# Tuning a minibinder against a bacterial (2Fe-2S)-binding protein

An arginine stands out from one strand of this bacterial (2Fe-2S)-binding protein, with acidic residues nearby and a patch of valines, leucines and a proline completing the site. Our starting binder is a helical minibinder of 88 residues.

Target sequence: MPKVLFVPLGKSRDIKSGSTILAAANQCGVPIGQSCSGEGLCGWCKVRIVAGAENMAPPGDLERKLIKEKAFDTDERAACLAKVRGDIAVTTSYW

Starting binder: SVKEIVDEVAERVAKEYKTNPKLKKMSPAELMEYLGKQAIKEMGRREGLPEEVVKKPDSKTIEKVFEENPEFKEMVKNALKRKLEENS

Predicted structure:
């Protein structure tokens, strides 16, 4: 099972392949920004992939559009959309 | 705990610093980033992540982790200073 490490919290969660980073965070009580109305959710769920970016599903059409509209850095993904296929480590500025 | 991980890793780095010319050539910022990398590797090891995943972050990535987590950066800085003094 893919494992998501939340640095620098030192917490991790095993999840099913194809689950989102947000699902992993929710399962182990790690806060990730969420919006109740859609568009703001995407801007607030931004995370940085510290390690294992090659172990993620590529962004789908919706995520690619969001990345462009919100000008994500190349190592940033939307946790609510980004699917995990192998081990990764992530961080964000709001932990 | 993360503080325990950082302290243990800082001790190892401080001892390595005494004998490793590569570390002795490093600036304080470079030593900070090196310690940050070692701490992330140790976190991953304790959580069961493969080393080949957790060893990948480069110095630019560590800089961003520090920027986004100032309390972690301060923890690393303080541990490094303390351990270098204790091992001098």
């Amino acid at each position: 099972m893919p494992k998501v490490l939340f640095v620098p919290l030192g917490k991790s969660r095993d999840i099913k392949s194809g689950s989102t980073i947000l699902a992993a965070a929710n399962q182990c009580g790690v806060p990730i920004g969420q919006s109740c109305s859609g568009e703001g959710l995407c801007g607030w769920c931004k995370v940085r992939i510290v390690a294992g970016a090659e172990n993620m599903a590529p962004p789908g059409d919706l995520e690619r559009k969001l990345i462009k509209e919100k000008a994500f850095d190349t190592d940033e993904r939307a946790a609510c959309l980004a699917k995990v296929r192998g081990d990764i480590a992530v961080t964000t500025s709001y932990w | 705990s993360v503080k325990e991980i950082v302290d243990e890793v800082a001790e190892r780095v401080a001892k390595e610093y005494k004998t490793n010319p590569k570390l002795k050539k490093m600036s304080p910022a470079e030593l900070m980033e090196y310690l940050g990398k070692q701490a992330i590797k140790e976190m991953g090891r304790r959580e069961g992540l493969p080393e080949e995943v957790v060893k990948k972050p480069d110095s630019k990535t560590i800089e961003k982790v520090f920027e986004e987590n100032p309390e972690f950066k301060e923890m690393v800085k303080n541990a490094l200073k303390r351990k270098l003094e204790e091992n001098s």

All structures and outcomes here are computed predictions, and none has been checked by experiment. Each trial changes residues of the incumbent, the best binder so far.

## Trial 1: V2Q+R12K

Binder V2 rests against target L9, while binder R12 has no lasting contact with the target. Could V2Q+R12K weaken the interaction?

Result: Unlikely; predicted binding stays similar, and the starting design remains the incumbent. Q2 trades target L9 for a hydrogen bond to the backbone of target P8, and binder V53 leaves target A51. Gains and losses may simply cancel.

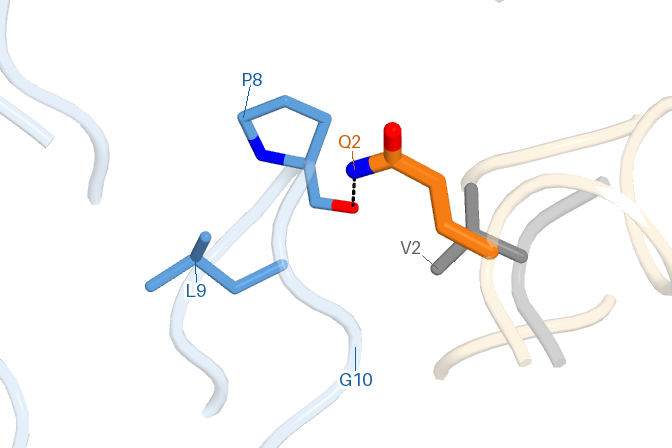
V2Q beside target P8, L9 and G10, with the old side chain gray, the new one orange and target residues blue. In every panel, a dashed line is a polar contact in that particular model; the description keeps to bonds found in a majority of the models.

## Trial 2: L49M+E68D

Binder L49 lies in a loop against target K3 and L5. Binder E68 forms a salt bridge with the target's arginine, R48, and touches its S93, but sits near its negatively charged E76. Does binding get worse or better with L49M+E68D?

Result: Better, most likely, and both changes enter the incumbent. M49 keeps its partners and adds target D87 and I88, while binder M43 gains target V7. The shorter D68 keeps the salt bridge, adds target T92 and is no longer close to E76. Wider packing and less repulsion could both contribute.

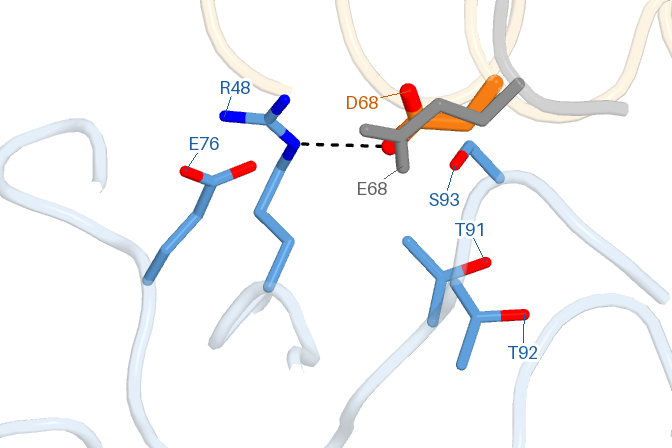
E68D among target R48, E76, T91, T92 and S93.

## Trial 3: K64W+F72W

Binder K64 lies along target R48, despite their like charges, and forms a salt bridge with target D75. Binder F72 covers target P8. With K64W+F72W, would the binder hold on more firmly?

Result: No, less firmly in the prediction, so the incumbent stays. The tryptophans touch the same residues, but W64 cannot form a salt bridge. That loss may outweigh the relief from repulsion, or W72 may be too bulky.

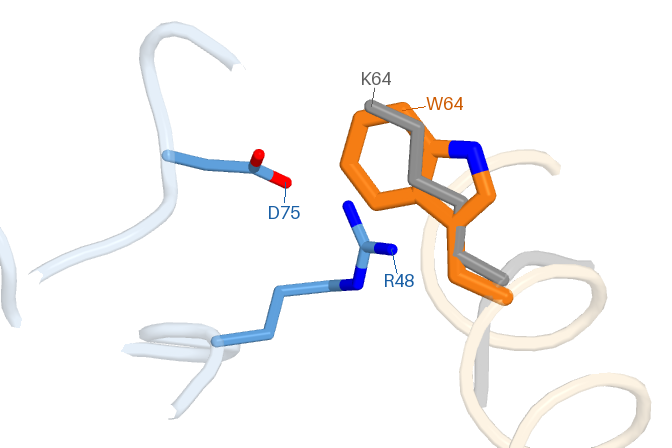
K64W beside target R48 and D75.

## Trial 4: T61V+N69M

Binder T61 touches target V50. Binder N69 sits against target P8 and hydrogen-bonds to target T91. Does T61V+N69M cost us anything in binding?

Result: Yes, much predicted binding is lost, and neither change is kept. V61 still meets target V50. M69 touches target P8 and W95 but gives up the hydrogen bond, and binder M43 loses target V7. The missing bond is a plausible cause, though T61V may share the blame.

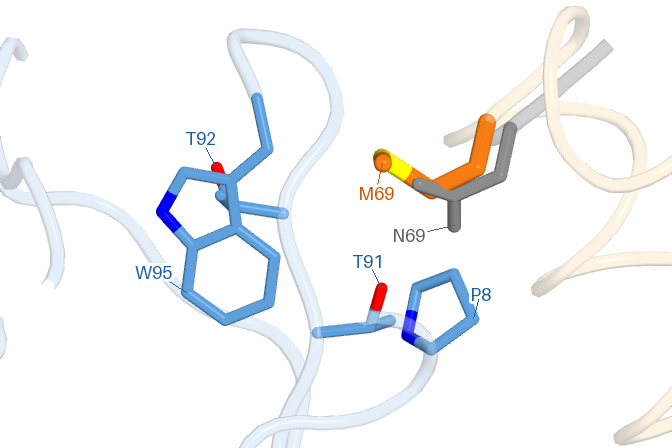
N69M with target P8, T91, T92 and W95.

## Trial 5: V2L+V65D

Binder V2 contacts target L9, and binder V65 meets target V50. Does V2L+V65D retain, exceed or fall short of the incumbent's binding?

Result: It is predicted to fall far short and is dropped. The binder cannot be placed reliably, so its new contacts are unknown. A likely problem is that aspartate would have to shed water to sit against a valine that cannot offset its charge.

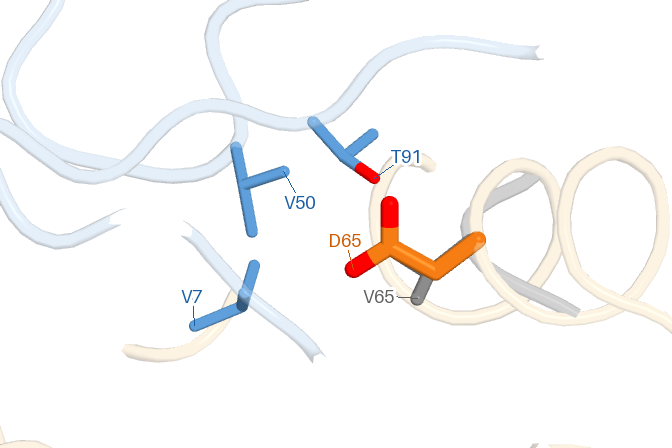
V65D, laid onto the earlier design's pose, near target V7, V50 and T91.

## Trial 6: P50L+P57R

Both binder prolines occupy loops, P50 against target D87 and P57 against target V50 and A51. Is P50L+P57R expected to increase affinity?

Result: No; a large decrease is expected, and the incumbent stands. L50 adds a backbone hydrogen bond to target D87, but R57 loses target A51, and binder M43 loses target V7 and G10. Proline restricts backbone motion, so these loops may need its stiffness to position the neighboring helices.

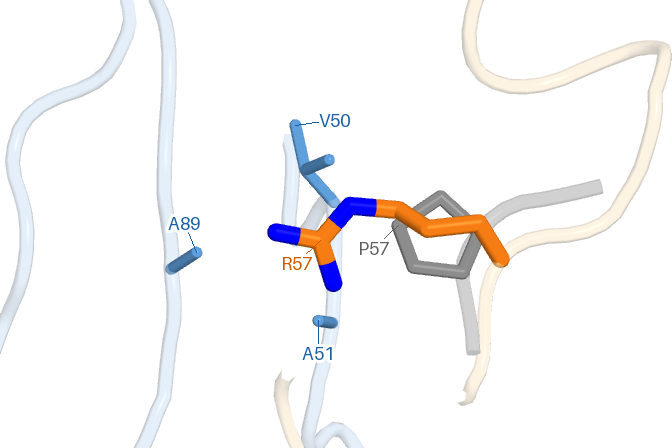
P57R beside target V50, A51 and A89.

## Trial 7: M43F+D68R

Binder M43 lies across target V7, P8 and G10, while binder D68 pairs with target R48. Could M43F+D68R weaken the interaction?

Result: Yes, it likely weakens it greatly, and the pair is discarded. No trustworthy bound arrangement emerges. Reversing the charge probably turns attraction to target R48 into repulsion, and a rigid phenylalanine ring may not fit where flexible methionine does.

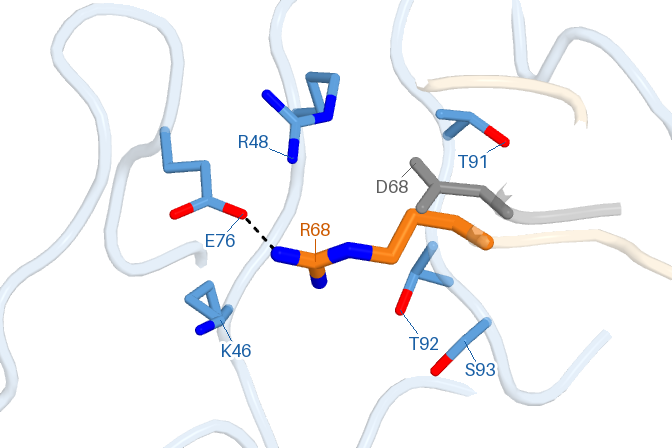
D68R with target K46, R48, E76 and T91 through S93.

## Trial 8: T61I+D68A

Binder T61 leans on target V50. Besides its salt bridge, binder D68 touches target T92 and S93. Is binding worse or better with T61I+D68A?

Result: Worse, most likely, so we keep the incumbent. I61 still reaches target V50, but A68 retains only target S93. Elsewhere, contacts with target V7, I88 and A51 lapse. Losing the charge opposite target R48 is a reasonable explanation, although this pair does not isolate it.

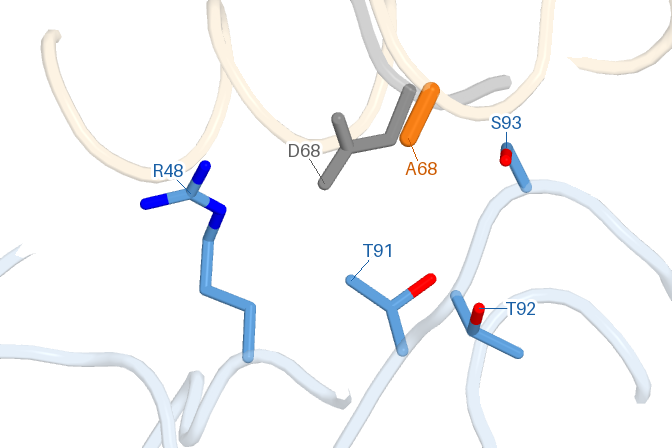
D68A beside target R48, T91, T92 and S93.

## Trial 9: E47G+G48D

Binder E47 stretches over target L5, G10 and S12, hydrogen-bonding to that serine and making a backbone hydrogen bond to target K3. Binder G48 only grazes K3. With E47G+G48D, would the binder grip more firmly?

Result: No, the modelled grip is far weaker, and both changes are rejected. G47 keeps only the backbone bond, D48 gains nothing, and contacts with target I88 and A51 disappear. The glutamate side chain probably matters, and the loop may also need glycine's flexibility at position 48.

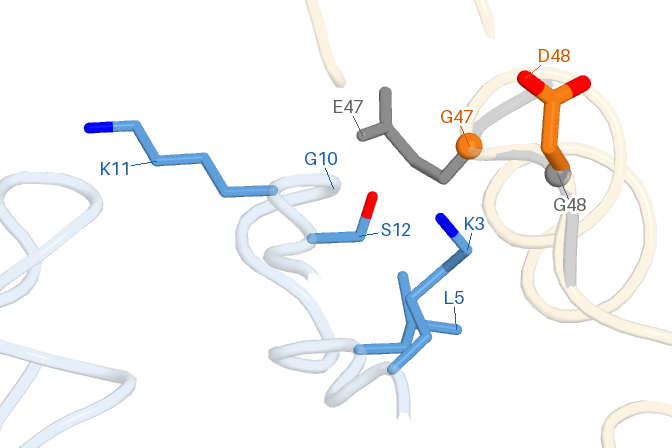
E47G+G48D beside target K3, L5, G10, K11 and S12.

## Trial 10: V2Q+K41V

Binder V2 still sits against target L9, and binder K41 has no regular partner on the target. Does V2Q+K41V cost us any binding?

Result: No, it gains predicted binding and becomes the incumbent, alongside L49M+E68D. Q2 hydrogen-bonds to the backbone of target P8 and also nestles against that proline. V41 stays out of contact, while binder M43 loses target V7 and binder V53 loses target A51. Since V2Q brings no gain in trial 1, K41V or the updated background may matter; the contacts do not settle it.

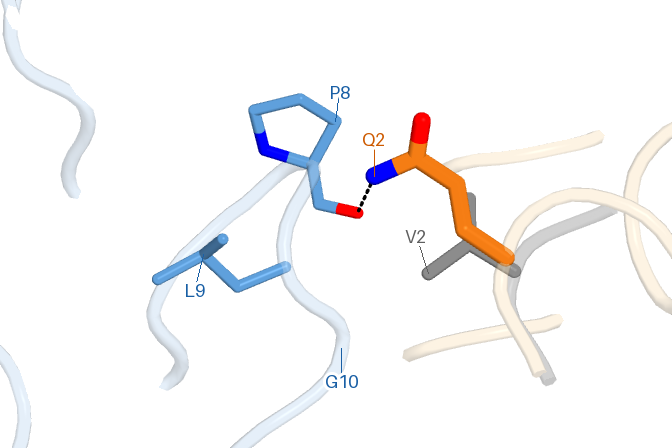
V2Q next to target P8, L9 and G10.

## Trial 11: I40V+K56E

Binder I40 presses on target V7, and binder K56 forms a salt bridge with target E54. Does I40V+K56E retain, exceed or fall short of the incumbent's binding?

Result: It falls far short in the prediction and is set aside. The shorter V40 hardly reaches target V7, E56 has no stable partner, and binder P57 leaves target V50 and A51. Repulsion from target E54 may displace this stretch, compounding the looser packing.

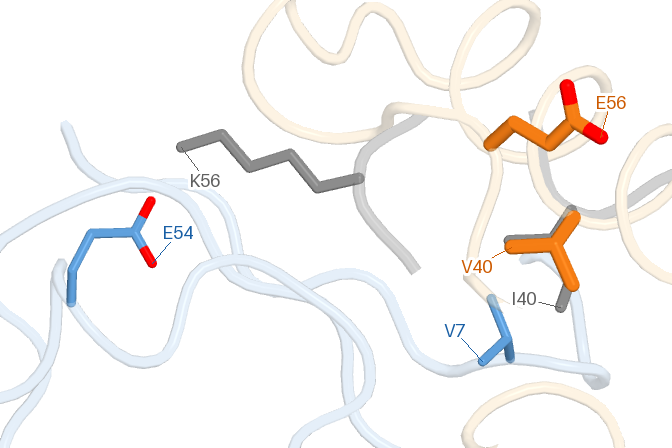
I40V+K56E with target V7 and E54.

## Trial 12: I40A+K64R

Binder I40 covers target V7, while binder K64 runs past target R48 to pair with target D75. Is I40A+K64R expected to raise affinity?

Result: No; a large drop is expected, leaving the incumbent in place. R64 reproduces lysine's contacts, whereas A40 merely brushes target V7. As in trial 11, a smaller side chain at position 40 accompanies a large loss, suggesting that hydrophobic reach matters here.

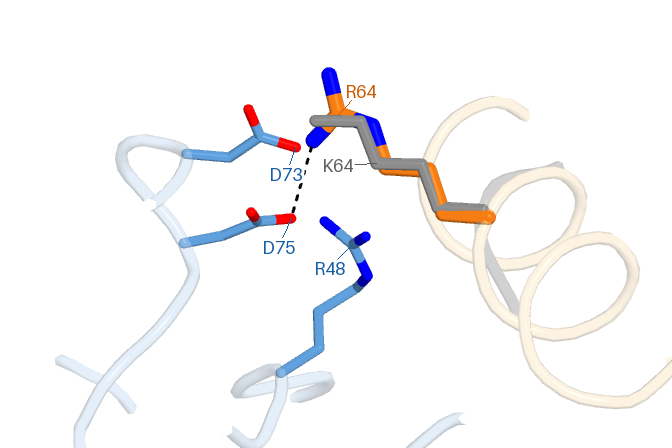
K64R near target R48, D73 and D75.

## Trial 13: I40M+K56Q

Binder I40 and K56 engage target V7 and E54, respectively. Could I40M+K56Q weaken the interaction?

Result: Yes, it likely does, so neither change carries forward. M40 maintains contact with target V7. Q56 touches target A51 and hydrogen-bonds to target E54 and the backbone of target G52. However, binder P57 and V65 both lose target V50, and binder Q2 no longer rests on target P8. The new bonds apparently cannot replace the salt bridge and packing, though the predicted loss is milder than in trial 11.

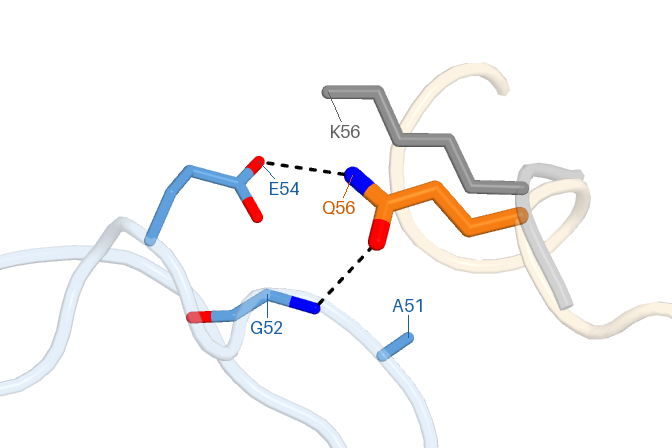
K56Q beside target A51, G52 and E54.

## Trial 14: N69Y+F72L

Binder N69 and F72 both touch target P8, and N69 hydrogen-bonds to target T91. Does binding get worse or better with N69Y+F72L?

Result: Much worse, most likely, and the incumbent holds. Both new residues still touch target P8. Y69 meets target W95 and bonds to the backbone of target T92 and W95, but the T91 bond is gone. Binder V65 also loses target V50, and binder D68 loses target T92. The large tyrosine may gain its contacts by displacing its neighbors, though F72L could contribute.

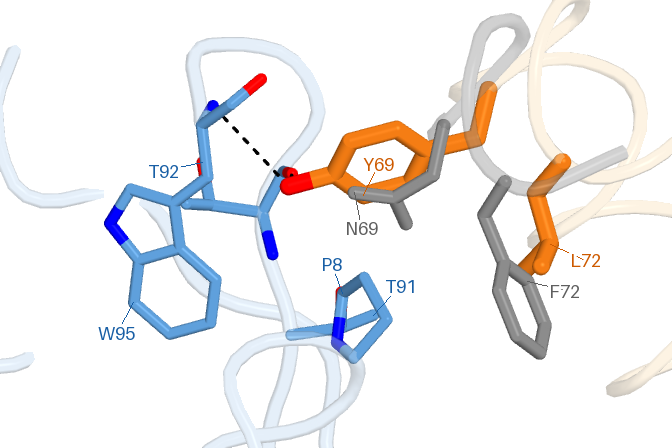
N69Y+F72L with target P8, T91, T92 and W95.

## Trial 15: Q2L+K56L

Binder Q2 touches target P8 and bonds to its backbone, while binder K56 pairs with target E54. With Q2L+K56L, would the binder hold the target more firmly?

Result: No, far less firmly by prediction, and the pair is dropped. L2 touches target P8 without the hydrogen bond, and L56 finds no lasting partner. Binder M43 regains target V7 as binder I40 loses it, and binder P57 leaves target V50 and A51. Every replacement of K56 so far coincides with lost P57 contacts, so the salt bridge may anchor that loop.

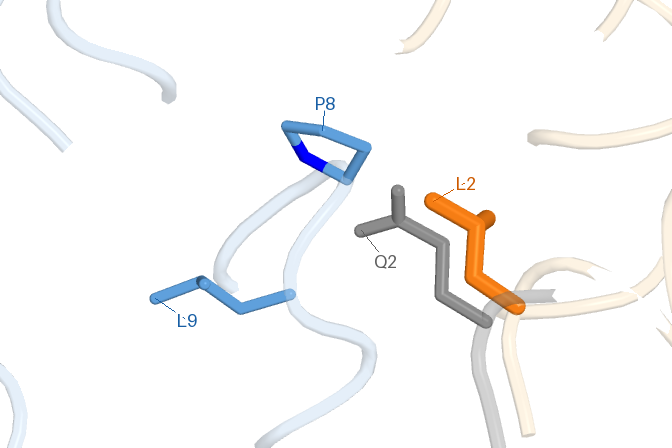
Q2L beside target P8 and L9.

## Trial 16: K64R+D68E

Binder K64 pairs with target D75. Binder D68 pairs with target R48 and now lies against target T91, T92 and S93. Does K64R+D68E cost us anything?

Result: Yes, predicted binding is lost, so the incumbent stays. Both salt bridges survive, but E68 loses target T91 and T92 and approaches target E76. Binder Q2 also loses its snug contact with target P8. One extra carbon probably carries the acid into a less favorable spot.

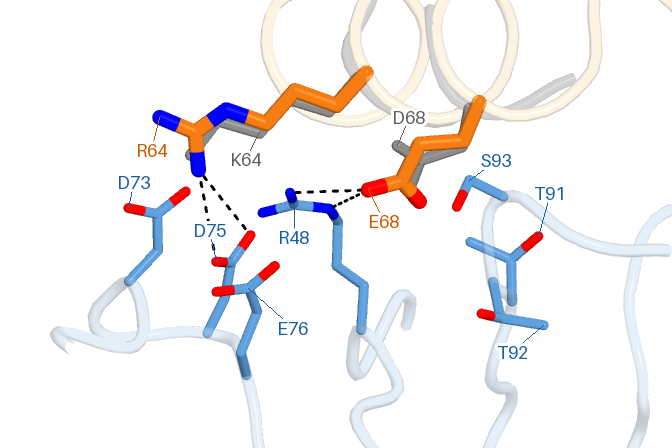
K64R+D68E among target R48, D75, E76 and T91 through S93.

## Trial 17: Q2H+D68E

Binder Q2 bonds to the backbone of target P8, and binder D68 engages target R48 and T91 through S93. Does Q2H+D68E retain, exceed or fall short of the incumbent's binding?

Result: It is predicted to fall short and is not adopted. H2 only skims target P8 and L9, and E68 again sits near target E76. Together with trials 2 and 16, this suggests a preference for aspartate at position 68, although that change is never tested alone.

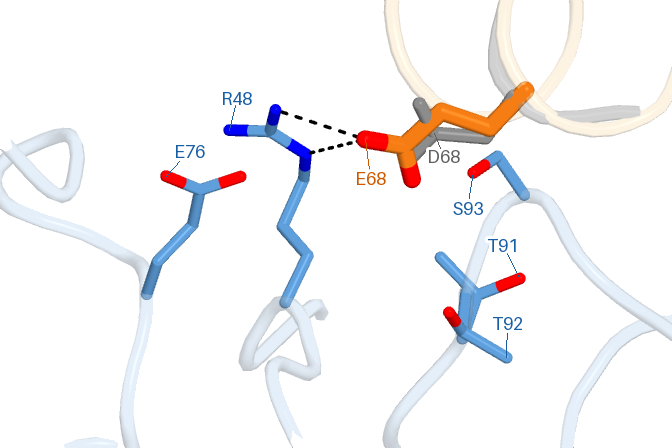
D68E beside target R48, E76, T91, T92 and S93.

## What this target wants from a binder

The overall best is the design from trial 10, carrying V2Q+K41V+L49M+E68D. It is predicted to bind far better than the start, and its interface is modelled with confidence.

Final binder: SQKEIVDEVAERVAKEYKTNPKLKKMSPAELMEYLGKQAIVEMGRREGMPEEVVKKPDSKTIEKVFEDNPEFKEMVKNALKRKLEENS

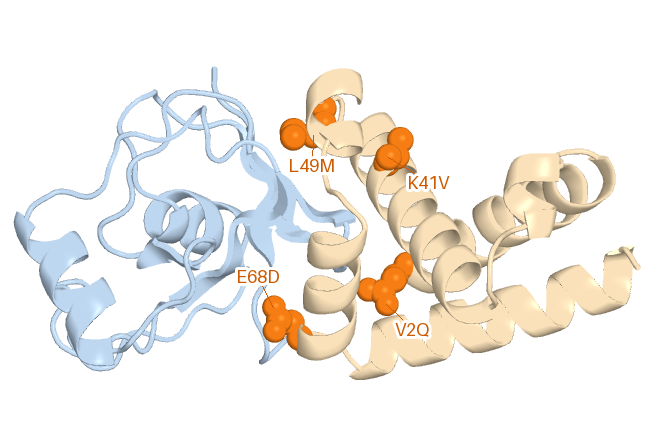
The final complex, with the target pale blue, the binder pale orange and side chains that differ from the start as orange spheres.

Because the changes come in pairs, preferences at single positions are inferences. The predictions favor matched charges of suitable length: a short acid at binder position 68 that meets target R48 while avoiding target E76, and lysines at 56 and 64 facing target E54 and D75.

They also favor a close-fitting nonpolar surface. Binder I40 covers target V7, binder M43 and F72 meet target P8, and binder P57, T61 and V65 gather around target V50. A flexible methionine at binder position 49 spans target K3, L5, D87 and I88. Hydrogen bonds complete the interface, from binder Q2, E47 and N69 to the target's P8 backbone, S12 and T91, respectively. Binder V41 has no evident role in contact.

The predictions argue against shrinking binder position 40, putting an acid at 65, removing or reversing the charges at 56 and 68, enlarging 69, or replacing the E47 and G48 pair or the two loop prolines. They also show that a new hydrogen bond is no guarantee of improvement when existing contacts are lost along the way.